# Side-chain changes in an antibody Fv modelled against a Microviridae protein

The target is a nonstructural protein from Microviridae sp., or possibly one domain of it. The site considered here combines helices with neighboring strands and loops, and presents both nonpolar and charged side chains.

Target sequence: MQKVICSVRDITANVYSNPFTSQNVQTAMRDFAHACRDEASQLFKNPEDFQLFQLGTFDDDLGVIVGSEPKLVANATQFSLSKGE

Starting Fv, heavy and light variable domains: VH: DVQLQESGPSLVKPSQTLSLTCSVTGDSVEYLLSSWIRKFPGNRLEYMGYVFFEEYKNYNPSLKSRISITRDTSKNQYYLDLNSVTTEDTATYYCANLIQGYWGQGTLVTVSA VL: DIVLTQSPATLSVTPGNSVSLSCRASQSVGSYLHWYQQKSHESPRLLIKYASRRDSGIPSRFRGRGRGTRFRLSINSVETEDFGMYFCQQDYSRTITFGGGTKLEIK

Backbone model:
Amino acid sequence: MQKVICSVRDITANVYSNPFTSQNVQTAMRDFAHACRDEASQLFKNPEDFQLFQLGTFDDDLGVIVGSEPKLVANATQFSLSKGE
Amino acid sequence: DVQLQESGPSLVKPSQTLSLTCSVTGDSVEYLLSSWIRKFPGNRLEYMGYVFFEEYKNYNPSLKSRISITRDTSKNQYYLDLNSVTTEDTATYYCANLIQGYWGQGTLVTVSA
Amino acid sequence: DIVLTQSPATLSVTPGNSVSLSCRASQSVGSYLHWYQQKSHESPRLLIKYASRRDSGIPSRFRGRGRGTRFRLSINSVETEDFGMYFCQQDYSRTITFGGGTKLEIK
């Protein structure tokens, strides 16, 4: 089965988080959006600093990682609540 | 490759609703940030709004009372409805994904009696 | 709304010379500032994303810099295909805004 490899980028620090796998991009986006609404998270506190990227794929049957240029999937600001929207 | 294409009327009468369709190929509107932008005569660009994953939405506050952006994932399309148009709504309308920088070719809509 | 002010409104240049276009934000947008080119009868083309990252296929003569409220787009050795409109755009706030544009024209 082919999974996606994702990372959260901190724009201010210009670093990517340790990569993680998700079943698909939908699951990665859902988890990211949830973290953006979690009041304890840095994504909630400082959404302008964080982005979700797809870095590649992982085939768990073959044990193969295929990397790609980082593809921006979402900014945290797109999932945060906005006053006076 | 992702492609966006606008379709709809080129002429709308004042007070009517402007309705446009964006057809998307190469990616799903379910995940793609699906926005509408318009360019007025004189080259001024205006962001109108977007619909995104799980129905997260944002509308430009200047349009919020008149605008609706919706989608149909089974057709891989998203839509603009702009109510109560005036001649000031005459513009070239673009569908676009502003995360990835994909734009349609644009469609000129004239609002005239 | 975050207002983006571009200057100059029109910039006349002889091909081969270099230019710099300015975009100023009414409040900090961090690095959430992007540059587009639009030629007549074409859709906007993304040049620079997040202040300084060239989009895929963009020639290296295009360079962006800036952070916060002040941004510049430099074009080294302008080529004839570079003439047209240039817009800055921010998505720091959920309400995305564009600058008024700079027209780059042949001198």

All structures and binding outcomes below are computed predictions, with no experimental affinity measurements behind them. Numbering runs sequentially along each chain and follows no antibody scheme. Each variant is compared with the parent sequence, meaning the best design up to that point. The starting Fv has no reliably modelled position on the target.

## 1. Heavy E54D and light Y92K

E54D shortens an acidic side chain in CDR-H2, and Y92K replaces a CDR-L3 ring with a cation. Neither original residue has assignable contacts. The pair likely leaves predicted complex formation unaffected and is not retained. Heavy Asp54 forms a salt bridge with target Lys83 and light Lys92 lies against target Glu48, but these complementary charges bring no evident gain.

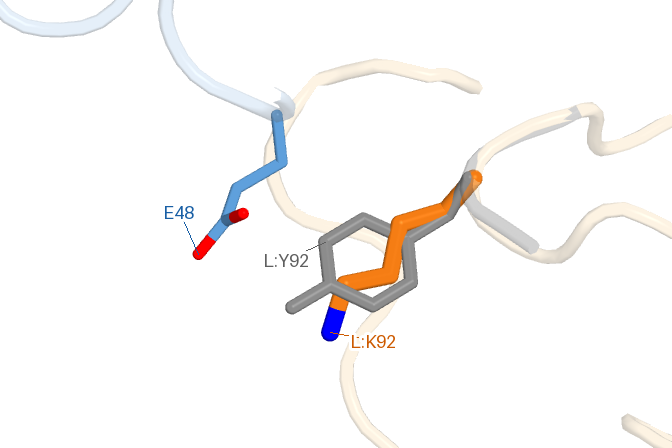
Light Y92K near target Glu48, with the old side chain gray, the new one orange and target residues blue, as in all close-ups. The close-ups each come from a single predicted structure, whose polar contacts are dashed; only those that persist from model to model count as bonds in the text.

## 2. Light R53S

R53S removes a positive charge from CDR-L2, where the arginine has no established partner. The variant shows essentially unchanged predicted binding and is set aside. The Fv still lacks a dependable placement, so there are no contacts to interpret.

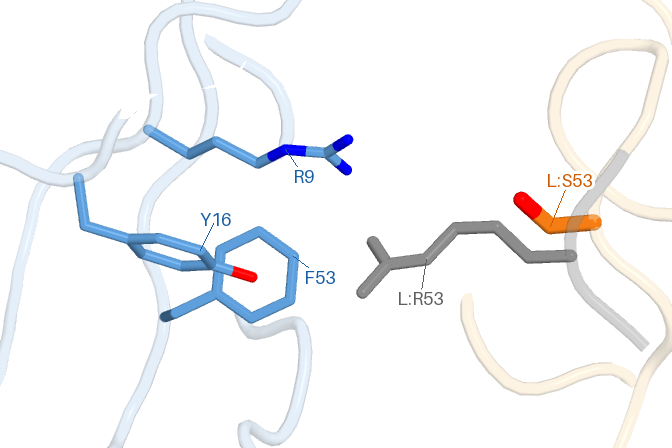
Light R53S with target Arg9, Tyr16 and Phe53.

## 3. Heavy Y56F

Y56F removes the hydroxyl from a CDR-H2 tyrosine whose contacts are undefined. Following this change, the binder is predicted to bind much more tightly, and it becomes the parent sequence. The Fv now adopts a defined position, with heavy Phe56 against target Ala33, His34, Arg37 and Phe79. This patch probably suits a plain ring because burying a hydroxyl without a partner is costly.

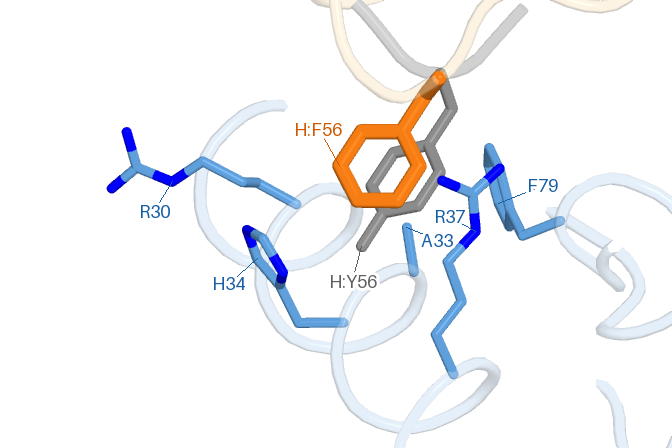
Heavy Y56F, with the designs superposed, near target Ala33, His34, Arg37 and Phe79.

## 4. Heavy F53Y and F56S

F53Y adds a hydroxyl to a CDR-H2 ring resting on target Gln26 and Arg30. F56S removes the ring touching target Ala33, His34, Arg37 and Phe79. In the model, the pair strongly disfavors complex formation and is discarded. The Fv no longer docks reliably. Serine's inability to fill the space of heavy Phe56 is a plausible cause, although the changes are not separated.

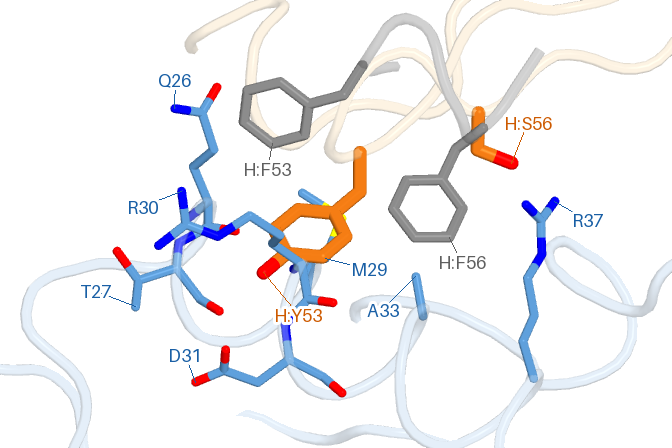
Heavy F56S and F53Y, with the designs superposed, near target Gln26, Arg30, Ala33 and Arg37.

## 5. Heavy Y31H and light Y92L

Y31H alters a CDR-H1 ring that lies across target Asn24, Val25 and Gln26, while Y92L replaces one against target Glu48. The variant shows about the same predicted binding, and the parent sequence stays. Heavy His31 keeps only target Val25, and light Leu92 merely grazes target Glu48 and Thr77. The lost contacts appear to contribute little.

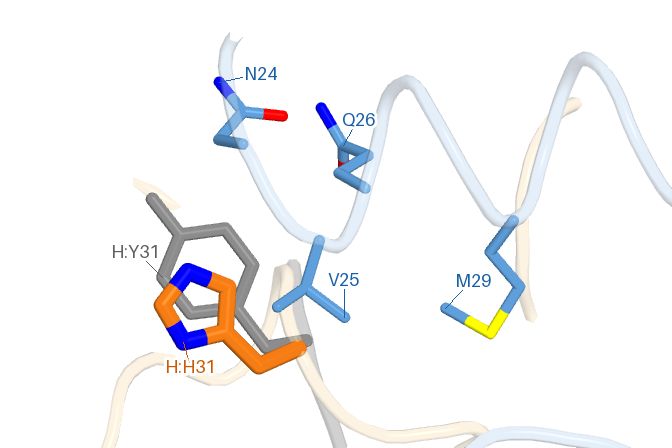
Heavy Y31H with target Asn24, Val25, Gln26 and Met29.

## 6. Heavy F52L

Heavy Phe52 in CDR-H2 sits against target Gln26, Met29, Arg30 and Phe79. Following F52L, the binder is expected to bind less tightly, so phenylalanine remains. Leucine keeps target Met29 and Phe79 but misses the other two. Heavy Phe53 gains contact with target Met29, while heavy framework Arg71 loses its hydrogen bond to target Gln26. Leucine probably lacks the reach and flat face needed to cover target Arg30.

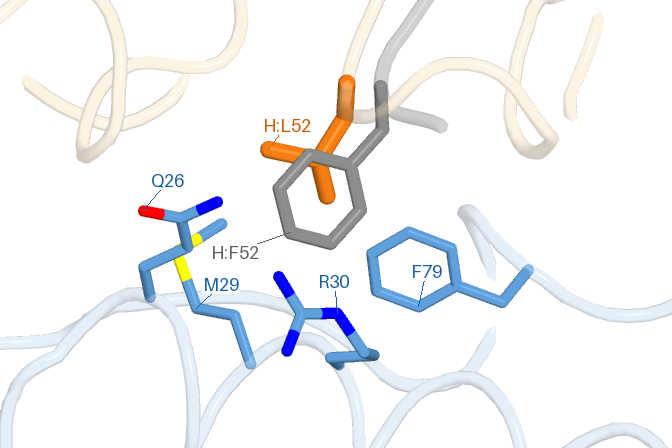
Heavy F52L with target Gln26, Met29, Arg30 and Phe79.

## 7. Heavy Y50M and light Y32F

Heavy Tyr50 in CDR-H2 hydrogen-bonds to the backbone of target Gln78 and touches target Phe79. Light Tyr32 in CDR-L1 bonds to the backbone of target Glu48 and rests on that residue and Asn75. Together, heavy Y50M and light Y32F likely disfavor complex formation in the model, and neither is kept. Both backbone bonds disappear, as does the heavy Arg71 bond to target Gln26. The methionine touches only target Gln78, and the phenylalanine meets target Ile11 and Asn75. Either change could be responsible.

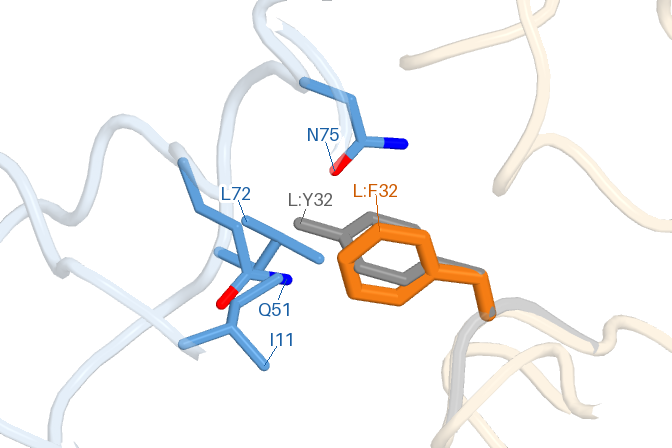
Light Y32F, with the designs superposed, near target Ile11, Gln51, Leu72 and Asn75.

## 8. Heavy E30D and light Y32L

E30D shortens a CDR-H1 residue touching target Gln26. Y32L removes the ring and hydroxyl that engage target Glu48 and Asn75. The variant shows far poorer predicted binding and is dropped. No dependable docked position remains. Leucine cannot reproduce the tyrosine's hydrogen bond, but the shorter aspartate may also contribute.

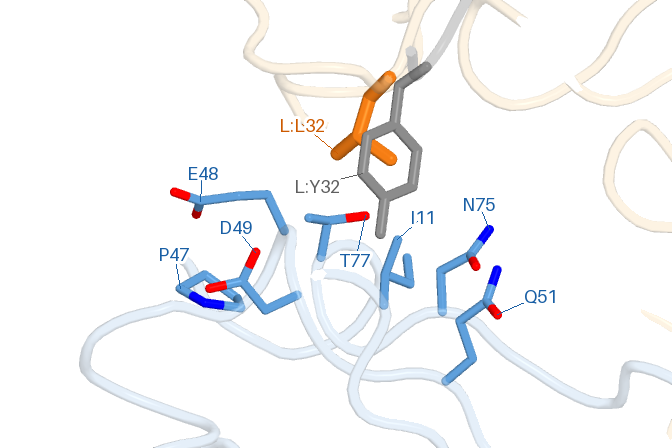
Light Y32L with target Ile11, Glu48, Asn75 and Thr77.

## 9. Heavy Y50F

Y50F keeps the ring that touches target Phe79 but removes the hydroxyl bonded to the target Gln78 backbone. Following this change, the binder is predicted to bind more tightly, and it becomes the parent sequence. Heavy Phe50 lies against both target Gln78 and Phe79. Close nonpolar contact seems to be worth more here than the hydrogen bond, which must repay the cost of stripping water from the hydroxyl.

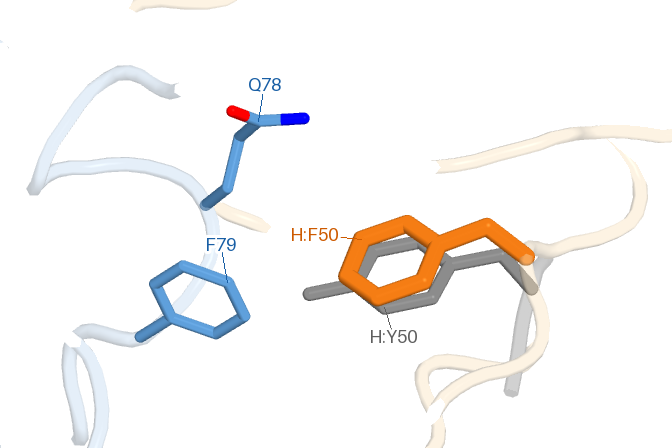
Heavy Y50F with target Gln78 and Phe79.

## 10. Heavy F52L

In the updated parent sequence, heavy Phe52 covers target Met29, Arg30 and Phe79. F52L is computed to disfavor complex formation strongly and is not adopted. Leucine again misses target Arg30, and heavy Arg71 releases target Gln26. A new hydrogen bond from heavy Glu55 to target His34 and a contact between light Arg94 and target Ser82 apparently cannot replace the ring.

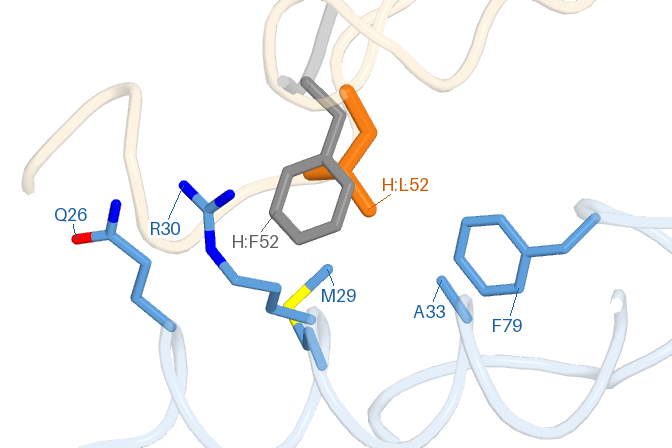
Heavy F52L with target Met29, Arg30, Ala33 and Phe79.

## 11. Heavy F52H and light R94H

F52H places a smaller, polar ring at the position covering target Met29, Arg30 and Phe79. R94H replaces a CDR-L3 arginine that touches target Ser80 and lies near the similarly charged target Arg37. The variant shows much poorer predicted binding and is rejected.

Heavy His52 misses target Arg30, and light His94 shifts to target Ser82. Heavy Glu55 loses its salt bridge to target Arg30, while heavy Glu30 and Tyr31 leave target Gln26 and Asn24, respectively. Any relief of charge repulsion seems outweighed, though neither change is isolated.

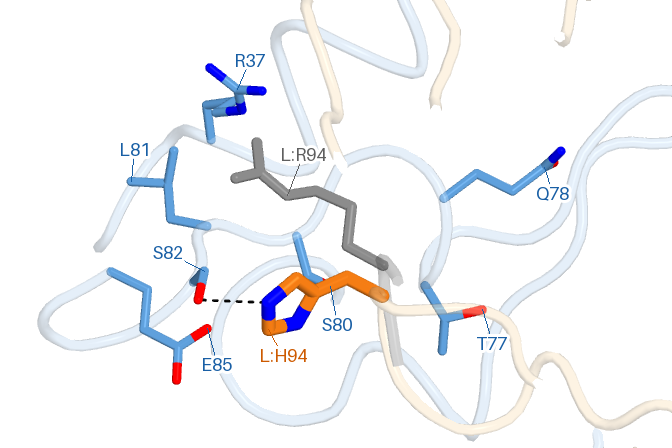
Light R94H with target Arg37, Ser80, Ser82 and Glu85.

## 12. Light Y32K

Light Tyr32 rests on target Glu48 and Asn75 and bonds to the Glu48 backbone. Following Y32K, the binder is expected to bind less tightly, so tyrosine stays. Lysine preserves the backbone bond but loses the ring's packing. Light Tyr50 switches its hydrogen bond from target Asn75 to Gln51, and the light Asp91 backbone releases target Thr77. Heavy Phe52 gains target Gln26 and Ala33. A hydrogen-bond donor alone appears insufficient at light position 32.

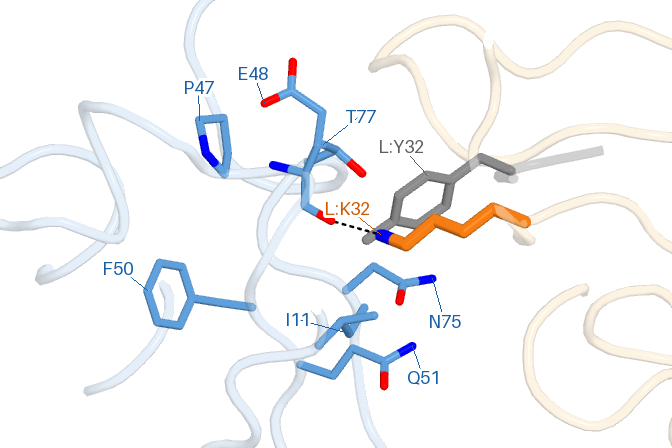
Light Y32K with target Glu48, Gln51, Asn75 and Thr77.

## 13. Heavy Y31F and light Y32W

Y31F removes the hydroxyl from the ring on target Asn24, Val25 and Gln26. Y32W enlarges the ring engaging target Glu48 and Asn75. The pair is predicted to disfavor complex formation and is not retained.

Heavy Phe31 keeps only target Val25. Light Trp32 adds contacts with target Ile11 and Gln51 but lacks the backbone bond, and light Tyr50 again trades target Asn75 for Gln51. Heavy Glu55 gains a bond to target His34. Since a similar loss of contacts at heavy position 31 is tolerated in variant 5, tryptophan is the likelier cause, though this is uncertain.

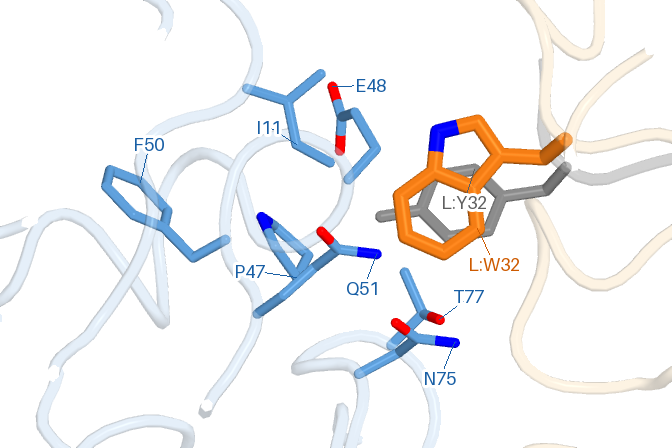
Light Y32W with target Ile11, Glu48, Gln51 and Asn75.

## 14. Heavy L32S and light Y50Q

L32S shrinks a CDR-H1 residue that only brushes target Met29. Y50Q replaces a CDR-L2 tyrosine that rests on target Leu72 and hydrogen-bonds to target Asn75. The variant shows better predicted binding, and both changes enter the parent sequence.

The new residues make little contact: heavy Ser32 skims target Met29, and light Gln50 skims target Gln51 and Asn75. However, heavy Glu30 gains a hydrogen bond to target Gln26, and heavy Leu33 reaches target Gln78. Smaller side chains may let the neighboring residues settle, but neither change can be credited alone.

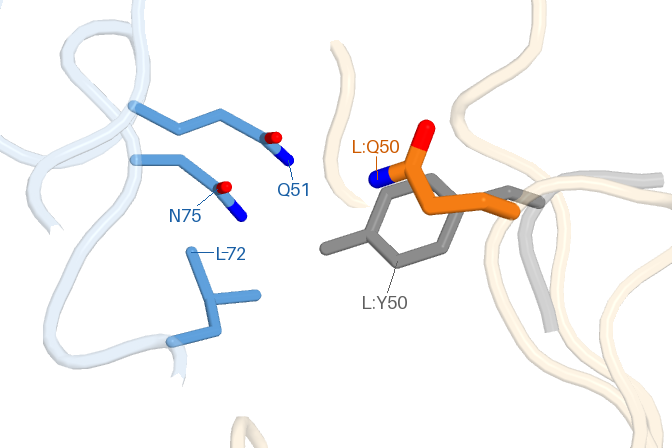
Light Y50Q with target Gln51, Leu72 and Asn75.

## 15. Heavy F50Y and I99L

F50Y restores the hydroxyl to the ring on target Gln78 and Phe79. I99L moves the branch point of a CDR-H3 residue touching target Leu72 and Gln78. Following both changes, the binder is predicted to bind much less tightly, and the parent sequence stands.

Heavy Tyr50 regains the target Gln78 backbone bond but loses its packing, and heavy Leu99 trades target Gln78 for Ala74. The salt bridge from heavy Glu55 to target Arg30 breaks, and light Arg94 withdraws from target Gln78 and Arg37. Variant 9 suggests that the hydroxyl contributes to the decline.

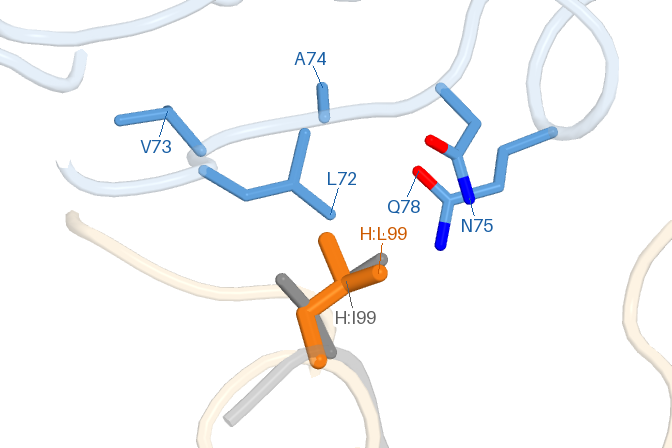
Heavy I99L with target Leu72, Ala74 and Gln78.

## 16. Heavy F52L

Heavy Phe52 still spans target Met29, Arg30 and Phe79. In this background, F52L strongly disfavors modelled complex formation and is discarded. Leucine misses target Arg30, and the gains and losses of variant 10 recur. In addition, heavy Tyr31 leaves target Val25 and heavy Leu33 leaves target Gln78. The phenyl ring may therefore help position its neighbors as well.

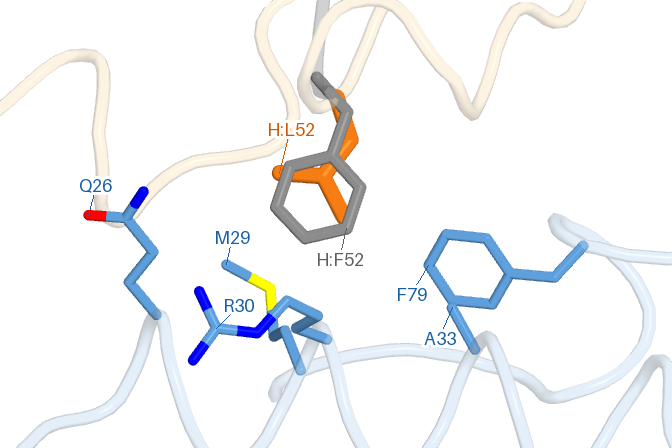
Heavy F52L with target Gln26, Met29, Arg30 and Phe79.

## 17. Heavy L33F

L33F enlarges a CDR-H1 side chain seated among target Met29, Gln78 and Phe79. The variant shows far poorer predicted binding, so leucine is kept. Phenylalanine retains these contacts and adds target Ala74, while heavy Glu55 bonds to target His34 and heavy Lys64 pairs with target Glu85. However, heavy Phe50 loses target Phe79, heavy Tyr31 loses target Asn24, and heavy Arg71 releases target Gln26. The ring probably crowds an already filled space.

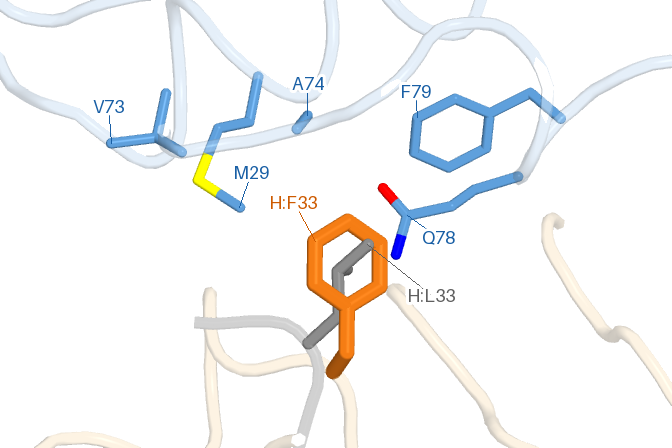
Heavy L33F with target Met29, Ala74, Gln78 and Phe79.

## 18. Heavy I99L

Heavy Ile99 touches target Leu72 and Gln78. Following I99L alone, the binder is expected to bind about as tightly as the parent sequence, which is retained. Leucine lies along target Leu72, Val73 and Ala74, and heavy Asp27 gains a salt bridge to target Lys71. This strand appears to accept either isomer, which points to F50Y as the main liability in variant 15.

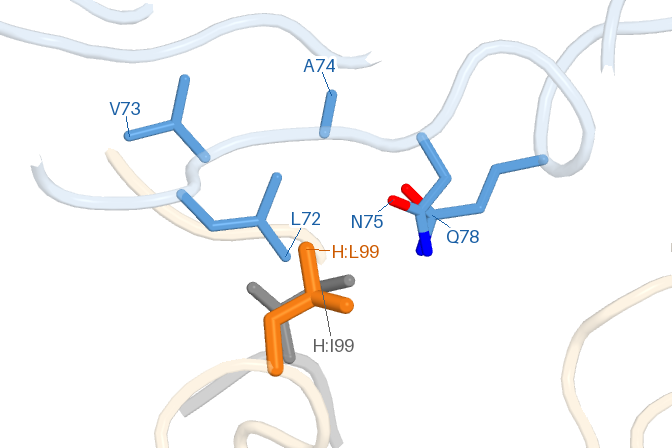
Heavy I99L with target Leu72, Val73, Ala74 and Gln78.

## The resulting design and what the predictions favor

The best design is variant 14, which carries heavy L32S, Y50F and Y56F together with light Y50Q. Its predicted binding is far better than that of the starting Fv, although the modelled interface is only moderately certain.

Final sequence: VH: DVQLQESGPSLVKPSQTLSLTCSVTGDSVEYSLSSWIRKFPGNRLEYMGFVFFEEFKNYNPSLKSRISITRDTSKNQYYLDLNSVTTEDTATYYCANLIQGYWGQGTLVTVSA VL: DIVLTQSPATLSVTPGNSVSLSCRASQSVGSYLHWYQQKSHESPRLLIKQASRRDSGIPSRFRGRGRGTRFRLSINSVETEDFGMYFCQQDYSRTITFGGGTKLEIK

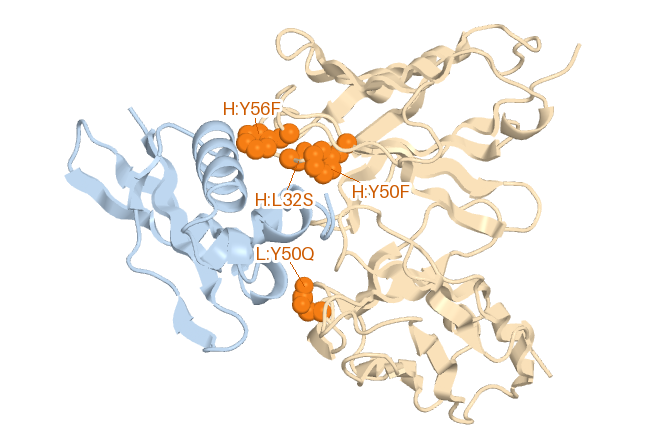
The whole final complex, with the target pale blue, the binder pale orange and side chains that differ from the start shown as orange spheres.

The predictions favor a nonpolar cluster around target Phe79 and the helix running from Met29 to Arg37. Phenylalanine is the preferred residue among those tried at heavy positions 50, 52 and 56, with the smaller leucine at heavy 33. On the light chain, Tyr32 appears to need both its ring and its hydrogen bond to the target Glu48 backbone.

Polar contacts surround this core. Heavy Glu30 and Arg71 bond to target Gln26, heavy Glu55 pairs with target Arg30, and light Asp91 and Arg94 engage target Asn75 and Glu85, respectively, although none is tested alone. Heavy positions 31 and 99 and light position 92 tolerate some variation, and smaller polar residues at heavy 32 and light 50 are favored as a pair.

The models argue against hydroxyls on the rings at heavy 50 and 56, a smaller side chain at heavy 52, added bulk at heavy 33, and replacement of light Tyr32. They also disfavor gaining peripheral hydrogen bonds or salt bridges at the expense of packing in the central cluster.